# Designing a minibinder against a MazG-like domain

The target is an NTP pyrophosphohydrolase MazG-like domain-containing protein, or possibly one domain of it. The site is a mostly helical surface, with a loop at each end and both acidic and basic side chains along its length.

Target sequence: MTLEEAQATVDKWIKEYGVRYFSELTNMACLTEEVGELARVISRKYGDQSFKAGESQDPADEMADVLWVLLCLANQTGVNLTEAFERNMEKKTRRDATRHKNNPKLTSNH

Starting binder, a 74-residue minibinder: SKEKREDYEQLTKVLKRTQKNIEDFEEMIEEYEAIDEEDMSDKQKEKLRALKVLRKEQKEAYKATKKLRDALAQ

The predicted pose of the binder on its target:
């Protein structure tokens, strides 16, 4: 599933099941809460053993909940996540290429 | 309005879940703080500091969410 397909899937689900998009600020509050739940699960999984040693916690559902709300926000604000992510990756890549250009290549002569 | 009532109900659920996150962070923080300071590694001290940041973020989110919800009741 591509990001464009995910945005379309979420939009279709919202419209078919009679739920309108919550307001942008309401969905931002939802996102902050879902990130808090992910942080909670990550903290337990990778934290000290005193927080339930040996407990297996899969963060996949929490990551999916974060993604769901982000997709809702993208849809209702008119953001194309594919284009935004590609542009962001190009910016990050250009930054790293500048760093390599300013430093001698360790393997450039092979 | 129907939209305001729907958003109010969602924000109430968000508040409940956010409070649960805060309580979990408080539990984790309490467990770290029960360790004598001289027995805490630098890594454990960093994790405790991170937990306090995460709890603070959820407390701020709770306050902001409550304001949003209560404004819909007026």
């Amino acid at each position: 599933m591509t990001l464009e397909e995910a945005q379309a899937t979420v939009d279709k689900w919202i419209k078919e099941y009679g739920v309108r998009y919550f307001s942008e600020l309401t969905n931002m509050a939802c996102l902050t809460e879902e990130v808090g739940e992910l942080a909670r699960v990550i903290s337990r999984k990778y934290g000290d053993q005193s927080f339930k040693a040996g407990e297996s916690q899969d963060p996949a559902d929490e990551m999916a909940d974060v993604l769901w709300v982000l997709l809702c926000l993208a849809n209702q604000t008119g953001v194309n996540l594919t284009e935004a992510f590609e542009r962001n990756m190009e910016k990050k890549t250009r930054r790293d290429a500048t760093r390599h250009k300013n430093n001698p290549k360790l393997t450039s002569n092979h | 309005s129907k939209e305001k009532r729907e958003d109010y109900e969602q924000l109430t659920k968000v508040l409940k879940r956010t409070q649960k996150n805060i309580e979990d962070f408080e539990e984790m923080i309490e467990e770290y703080e029960a360790i004598d300071e001289e027995d805490m590694s630098d890594k454990q001290k960093e994790k405790l500091r991170a937990l306090k940041v995460l709890r603070k973020e959820q407390k701020e989110a709770y306050k902001a969410t409550k304001k949003l919800r209560d404004a819909l009741a007026q």

The binder's first helix ran along the site from target Arg20 to target Phe51, while its second helix lay against target residues including Leu25, Ala29, Thr32 and Ala39. All structures and effects described here came from computation, and none from experiment. Each variant was made from the best design so far, called the running best, and compared with it. Every mutation was in the binder.

## Along the first helix

As long as glutamate 6 to tryptophan was included, the binder was predicted to underperform the running best. Glu6, near the start of the first helix, had formed a salt bridge with target Arg20. The tryptophan gave this up and rested against target Phe22. Aromatic rings often pack well together, but here that contact apparently did not repay the loss of the charge pair.

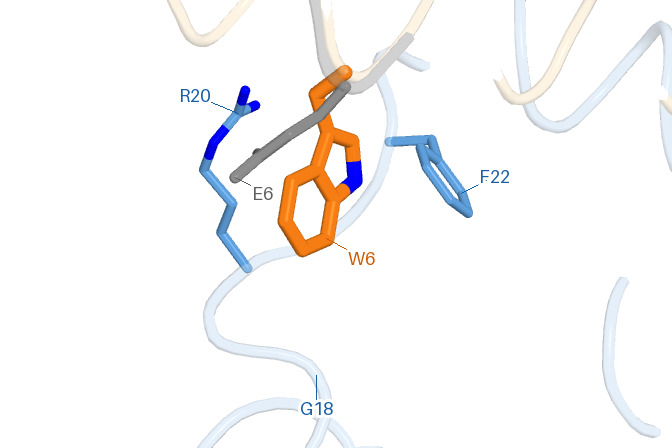
Glutamate 6 to tryptophan near target Arg20 and Phe22, with the old side chain in gray, the new one in orange and target residues in blue. Only one of the repeated predictions is pictured each time, with dashes for its possible hydrogen bonds; the text counts only contacts that most of the models share.

With threonine 18 changed to methionine, the binder was predicted to bind the target about as before. Thr18 had only grazed target Glu33, whereas the longer methionine lay against both Thr32 and Glu33. Meanwhile, binder Gln58 lost its contact with target Gly36, so the gain may have been cancelled nearby. The mutation was not kept.

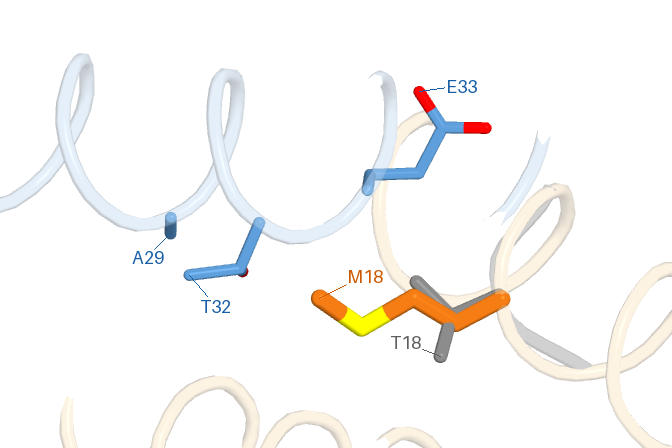
Threonine 18 to methionine, shown with target Ala29, Thr32 and Glu33.

It seemed that arginine 17 to glutamine left predicted affinity roughly where it was. Arg17 had leaned on target Glu33 and formed a salt bridge with Glu34. Glutamine kept the first contact and replaced the bridge with a hydrogen bond to target Glu37, while binder Asp24 gained a bridge to target Lys52. A neutral polar side chain thus appeared adequate beside these acids, but Arg17 stayed.

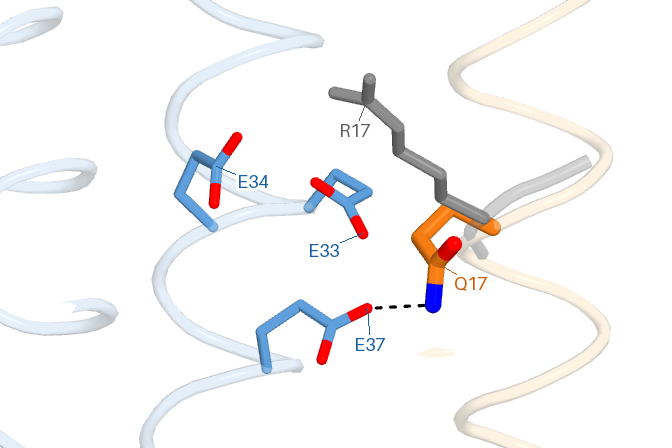
Arginine 17 to glutamine beside target Glu33, Glu34 and Glu37.

As a variant of the running best, glutamate 6 to lysine was a weaker predicted binder. The bridge from position 6 to target Arg20 disappeared, the lysine merely brushed target Phe22, and binder Asp7 lost its packing on that ring. New bridges from binder Glu3 to target Arg20 and from binder Arg17 to target Glu33 did not compensate. Tryptophan and lysine had little in common except the missing negative charge, which suggested that the acid mattered.

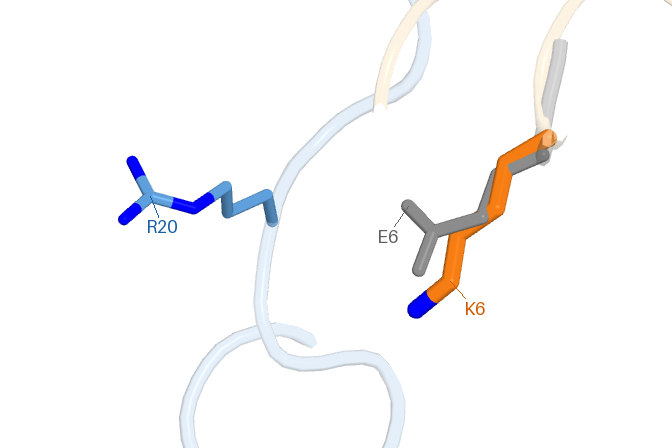
Glutamate 6 to lysine, drawn with target Arg20.

## The middle of the site

Carrying glutamine 58 to glutamate, the binder was expected to track the running best closely. From the second helix, Gln58 had donated a hydrogen bond to the backbone of target Thr32 and covered Gly36. Glutamate has no amide to donate that bond, and it only skimmed Gly36. Binder Ala61 and Thr65 also lost their packing, while binder Arg17 gained a bridge to target Glu33. These losses seemed tolerable, though the mutation was not adopted.

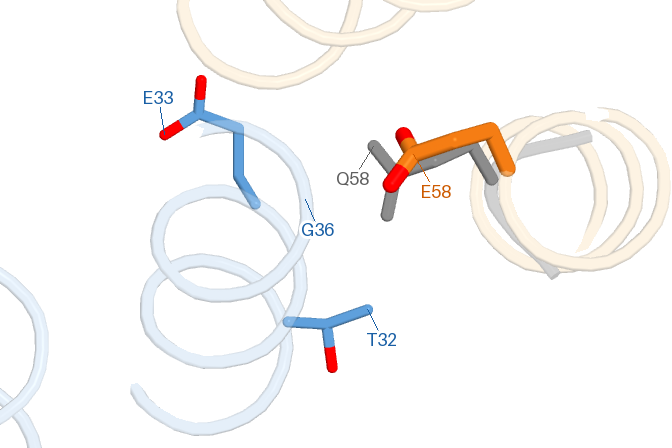
Glutamine 58 to glutamate, shown with target Thr32, Glu33 and Gly36.

With aspartate 24 changed to glutamine and glutamine 58 to histidine, the binder was modelled as binding the target less readily. Asp24, in the first helix, had formed salt bridges with target Arg40 and Arg44. Glutamine still lay against Arg40 but offered Arg44 only a hydrogen bond. His58 covered target Gly36 without bonding to the Thr32 backbone, and binder Asn21, Met28 and Ala61 each lost some packing. Removing an acid from between arginines was a plausible cause, but neither mutation was tried alone.

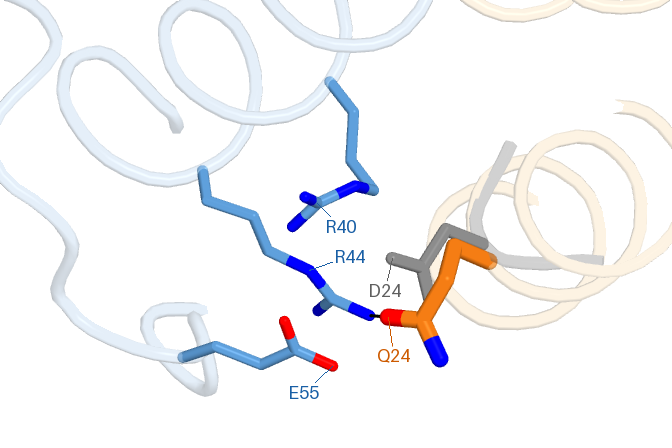
Aspartate 24 to glutamine, drawn with target Arg40, Arg44 and Glu55.

Asparagine 21 to lysine appeared to leave predicted affinity essentially unchanged. Asn21 had rested on target Glu37. The lysine reached further, bridging to Glu33 and lying along Gly36, Glu37 and Arg40. However, binder Gln58 lost its hold on target Thr32 and Gly36, and binder Met28 slipped off target Arg40. As with methionine 18, a longer side chain seemed to gain contacts at its neighbors' expense, and Asn21 was retained.

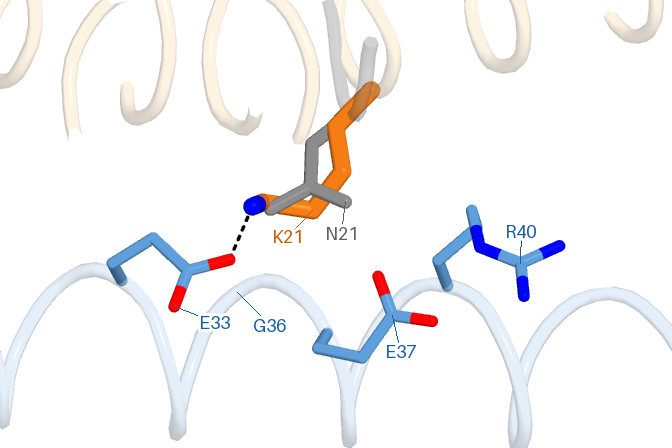
Asparagine 21 to lysine among target Glu33, Gly36, Glu37 and Arg40.

## Toward the ends of the site

The variant with glutamine 10 to asparagine was predicted to be a far weaker binder than the running best. Gln10, in the first helix, had stretched across target Phe22, Thr26 and Cys30. Asparagine carries the same amide on a chain one carbon shorter, and it reached only Phe22. Binder Lys47 picked up a contact with target Gly47 far away, to little apparent benefit. The size of the drop suggested that reach was critical on this largely nonpolar patch.

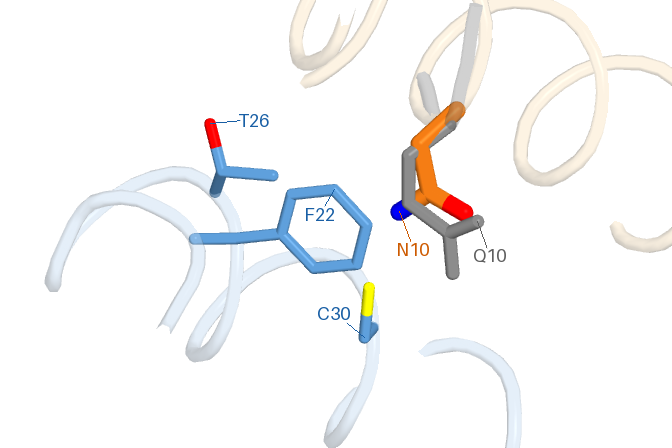
Glutamine 10 to asparagine, shown with target Phe22, Thr26 and Cys30.

As long as leucine 11 to glutamine and glutamate 27 to arginine were included, the binder was expected to fall short of the running best. Leu11 had packed against target Thr26. Glutamine did so too and added a hydrogen bond, but binder Asp7 lost its packing on target Phe22 and Thr26. Glu27 had made no lasting contact, and its replacement put a positive charge close to target Arg44. Repulsion, disturbed packing or both could have been responsible.

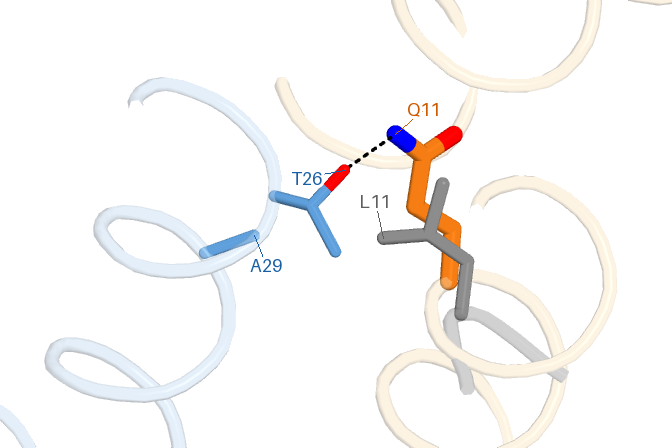
Leucine 11 to glutamine beside target Thr26 and Ala29.

After tyrosine 32 was changed to alanine and lysine 47 to leucine, the binder was computed to bind much as before. Tyr32, late in the first helix, had lain against target Asp48 and hydrogen-bonded to its backbone, and alanine lost that hold. In the second helix, leucine traded the bond from Lys47 to the backbone of target Tyr46 for packing on Gly47 and Asp48. Binder Met28 also left target Ser43. Either these loop contacts mattered little or the changes offset each other, and neither mutation was kept.

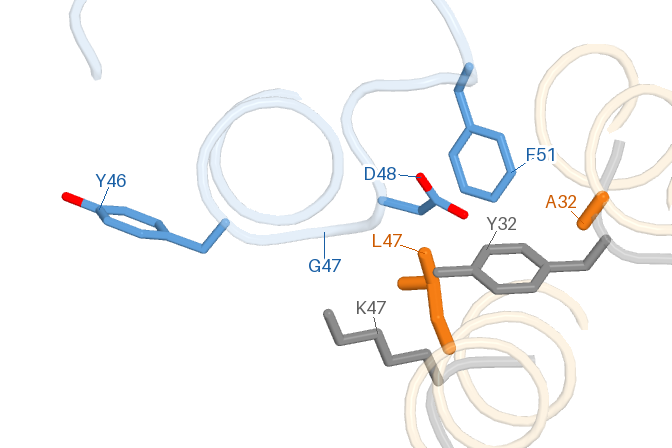
Lysine 47 to leucine and tyrosine 32 to alanine, with target Tyr46, Gly47, Asp48 and Phe51.

It seemed that glutamate 3 to proline lowered predicted affinity. Glu3, at the start of the first helix, had lain against target Arg20 and hydrogen-bonded to it through its own backbone. Proline made no lasting contact, and binder Asp7 lost its salt bridge to the same arginine. Proline's rigid ring may have altered the local backbone, and the result again pointed to the importance of holding Arg20.

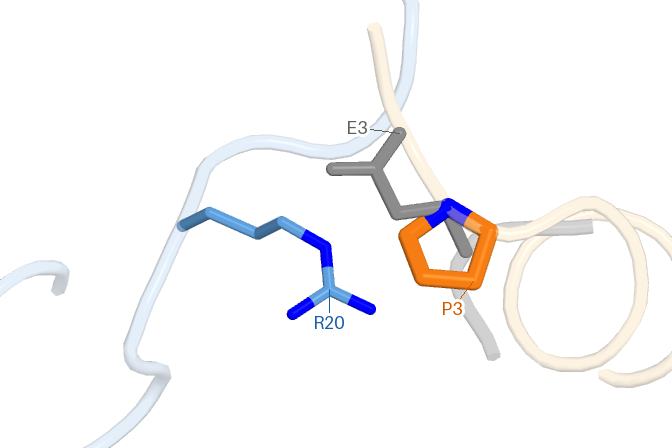
Glutamate 3 to proline, drawn with target Arg20.

## Around the target's Asp48 loop and back along the first helix

As a variant of the running best, arginine 17 to lysine with lysine 47 to glutamate was a stronger predicted binder. Lys17 stayed against target Glu33 but lacked the bridge to Glu34, and binder Asn21 gained a hydrogen bond to target Glu33. At position 47, a bond to the backbone of target Asp48 replaced the one to Tyr46. Asn21's new bond may have helped, but the gain could not be assigned to either mutation. Both were carried forward as the new running best.

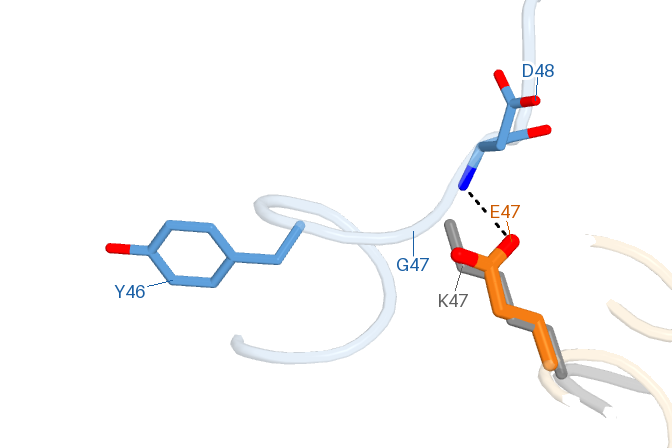
Lysine 47 to glutamate beside target Tyr46, Gly47 and Asp48.

With glutamate 31 to glycine included, the binder was predicted to outbind the running best. Glu31, late in the first helix, had by then formed a salt bridge with target Arg44, whereas glycine only grazed target Phe51. The contacts did not explain the gain, although removing the side chain might have eased the fit against the loop. The mutation was kept.

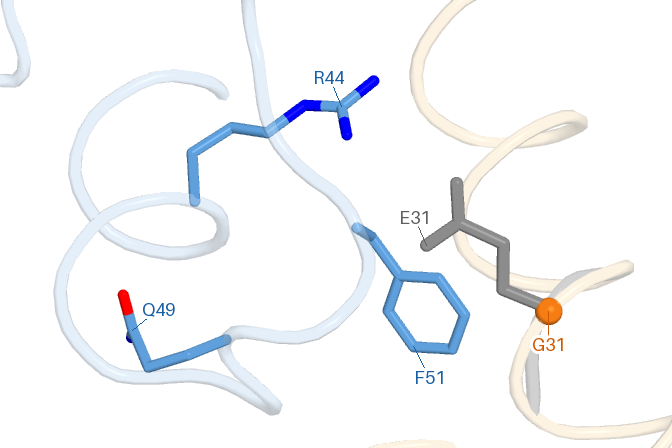
Glutamate 31 to glycine, shown with target Arg44, Gln49 and Phe51.

With glutamate 46 changed to alanine, the binder was modelled as binding the target more readily. Neither residue at this second-helix position made lasting contact with the target, so any benefit was presumably indirect. Alanine favors helices, and the change also removed a negative charge next to binder Glu47. This variant became the running best.

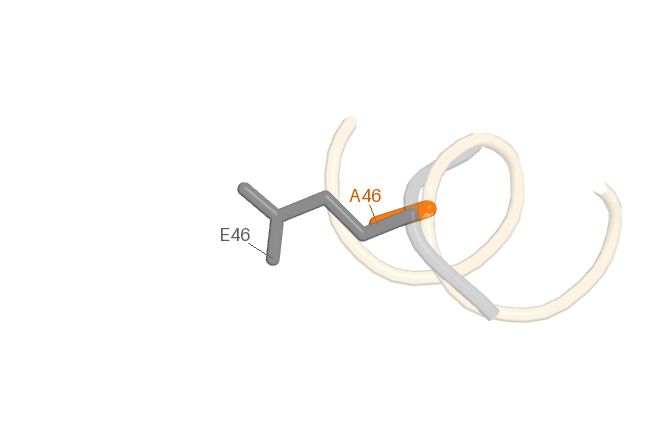
Glutamate 46 to alanine, with no target residue close enough to be drawn.

Threonine 18 to methionine, tried again in this newer background, appeared to leave predicted affinity where it was. Methionine once more replaced a glancing contact with packing on target Thr32 and Glu33. Binder Gln58 lost both its Thr32 backbone bond and its Gly36 contact, and binder Glu47 sat near the like charge of target Asp48. The repeated trade suggested that positions 18 and 58 competed for room, and Thr18 remained.

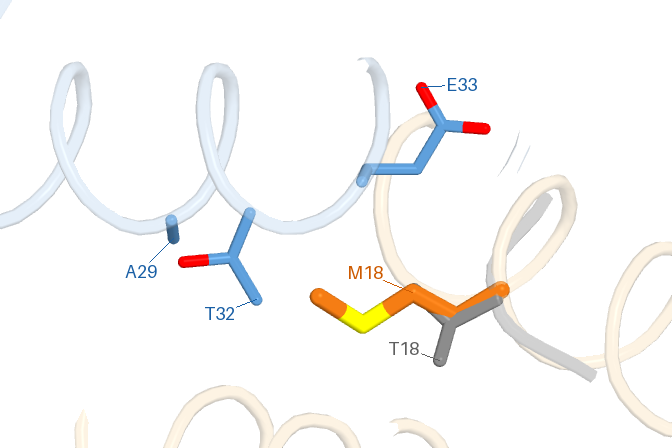
Threonine 18 to methionine in the newer background, with target Ala29, Thr32 and Glu33.

The variant with glutamate 23 to aspartate was predicted to be about as effective a binder as the running best. This first-helix position held no lasting target contact with either acid, so shortening it probably changed little. Binder Glu47 settled against target Gly47 and the Asp48 backbone without a clear benefit, and the mutation was not kept.

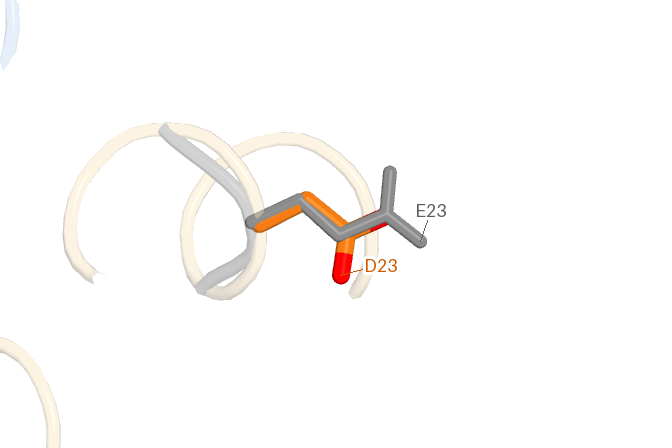
Glutamate 23 to aspartate, with no target residue near enough to be shown.

## The whole interface

The best design overall carried arginine 17 to lysine, glutamate 31 to glycine, glutamate 46 to alanine and lysine 47 to glutamate. It was predicted to bind far better than the starting design, with a confidently modelled interface.

Final binder: SKEKREDYEQLTKVLKKTQKNIEDFEEMIEGYEAIDEEDMSDKQKAELRALKVLRKEQKEAYKATKKLRDALAQ

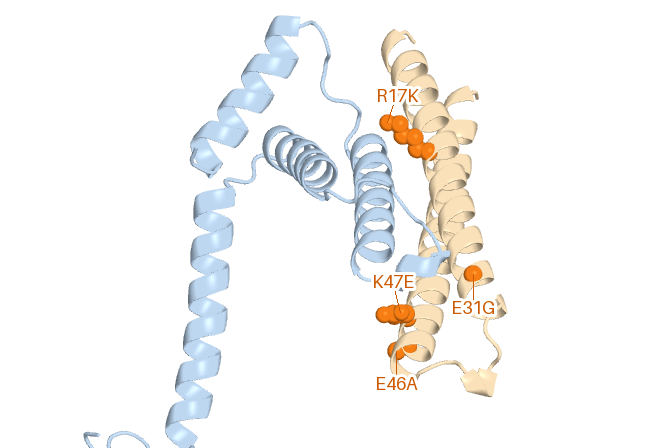
The final complex, with the target in pale blue, the binder in pale orange and side chains that differ from the start as orange spheres.

The predictions favored keeping the start of the first helix intact. Binder Glu3, Glu6 and Asp7 gathered around target Arg20, and Gln10 supplied the length to span target Phe22, Thr26 and Cys30. Further along, binder Asp24 and Glu27 faced target Arg40 and Arg44 in the final model. Acids seemed to suit both positions, although each was changed only alongside another mutation. Binder Val14, Phe25, Met28, Leu54 and Leu68 provided nonpolar packing that was never tested by substitution.

The middle of the site accepted several polar side chains at binder positions 17, 21 and 58, and extra bulk at 18 or 21 brought no predicted gain. Near the Asp48 loop, the predictions favored small residues at binder positions 31 and 46, for reasons the contacts left open. They argued against shortening Gln10, removing the acid at position 6 or placing proline at position 3, and more tentatively against a positive charge facing target Arg44.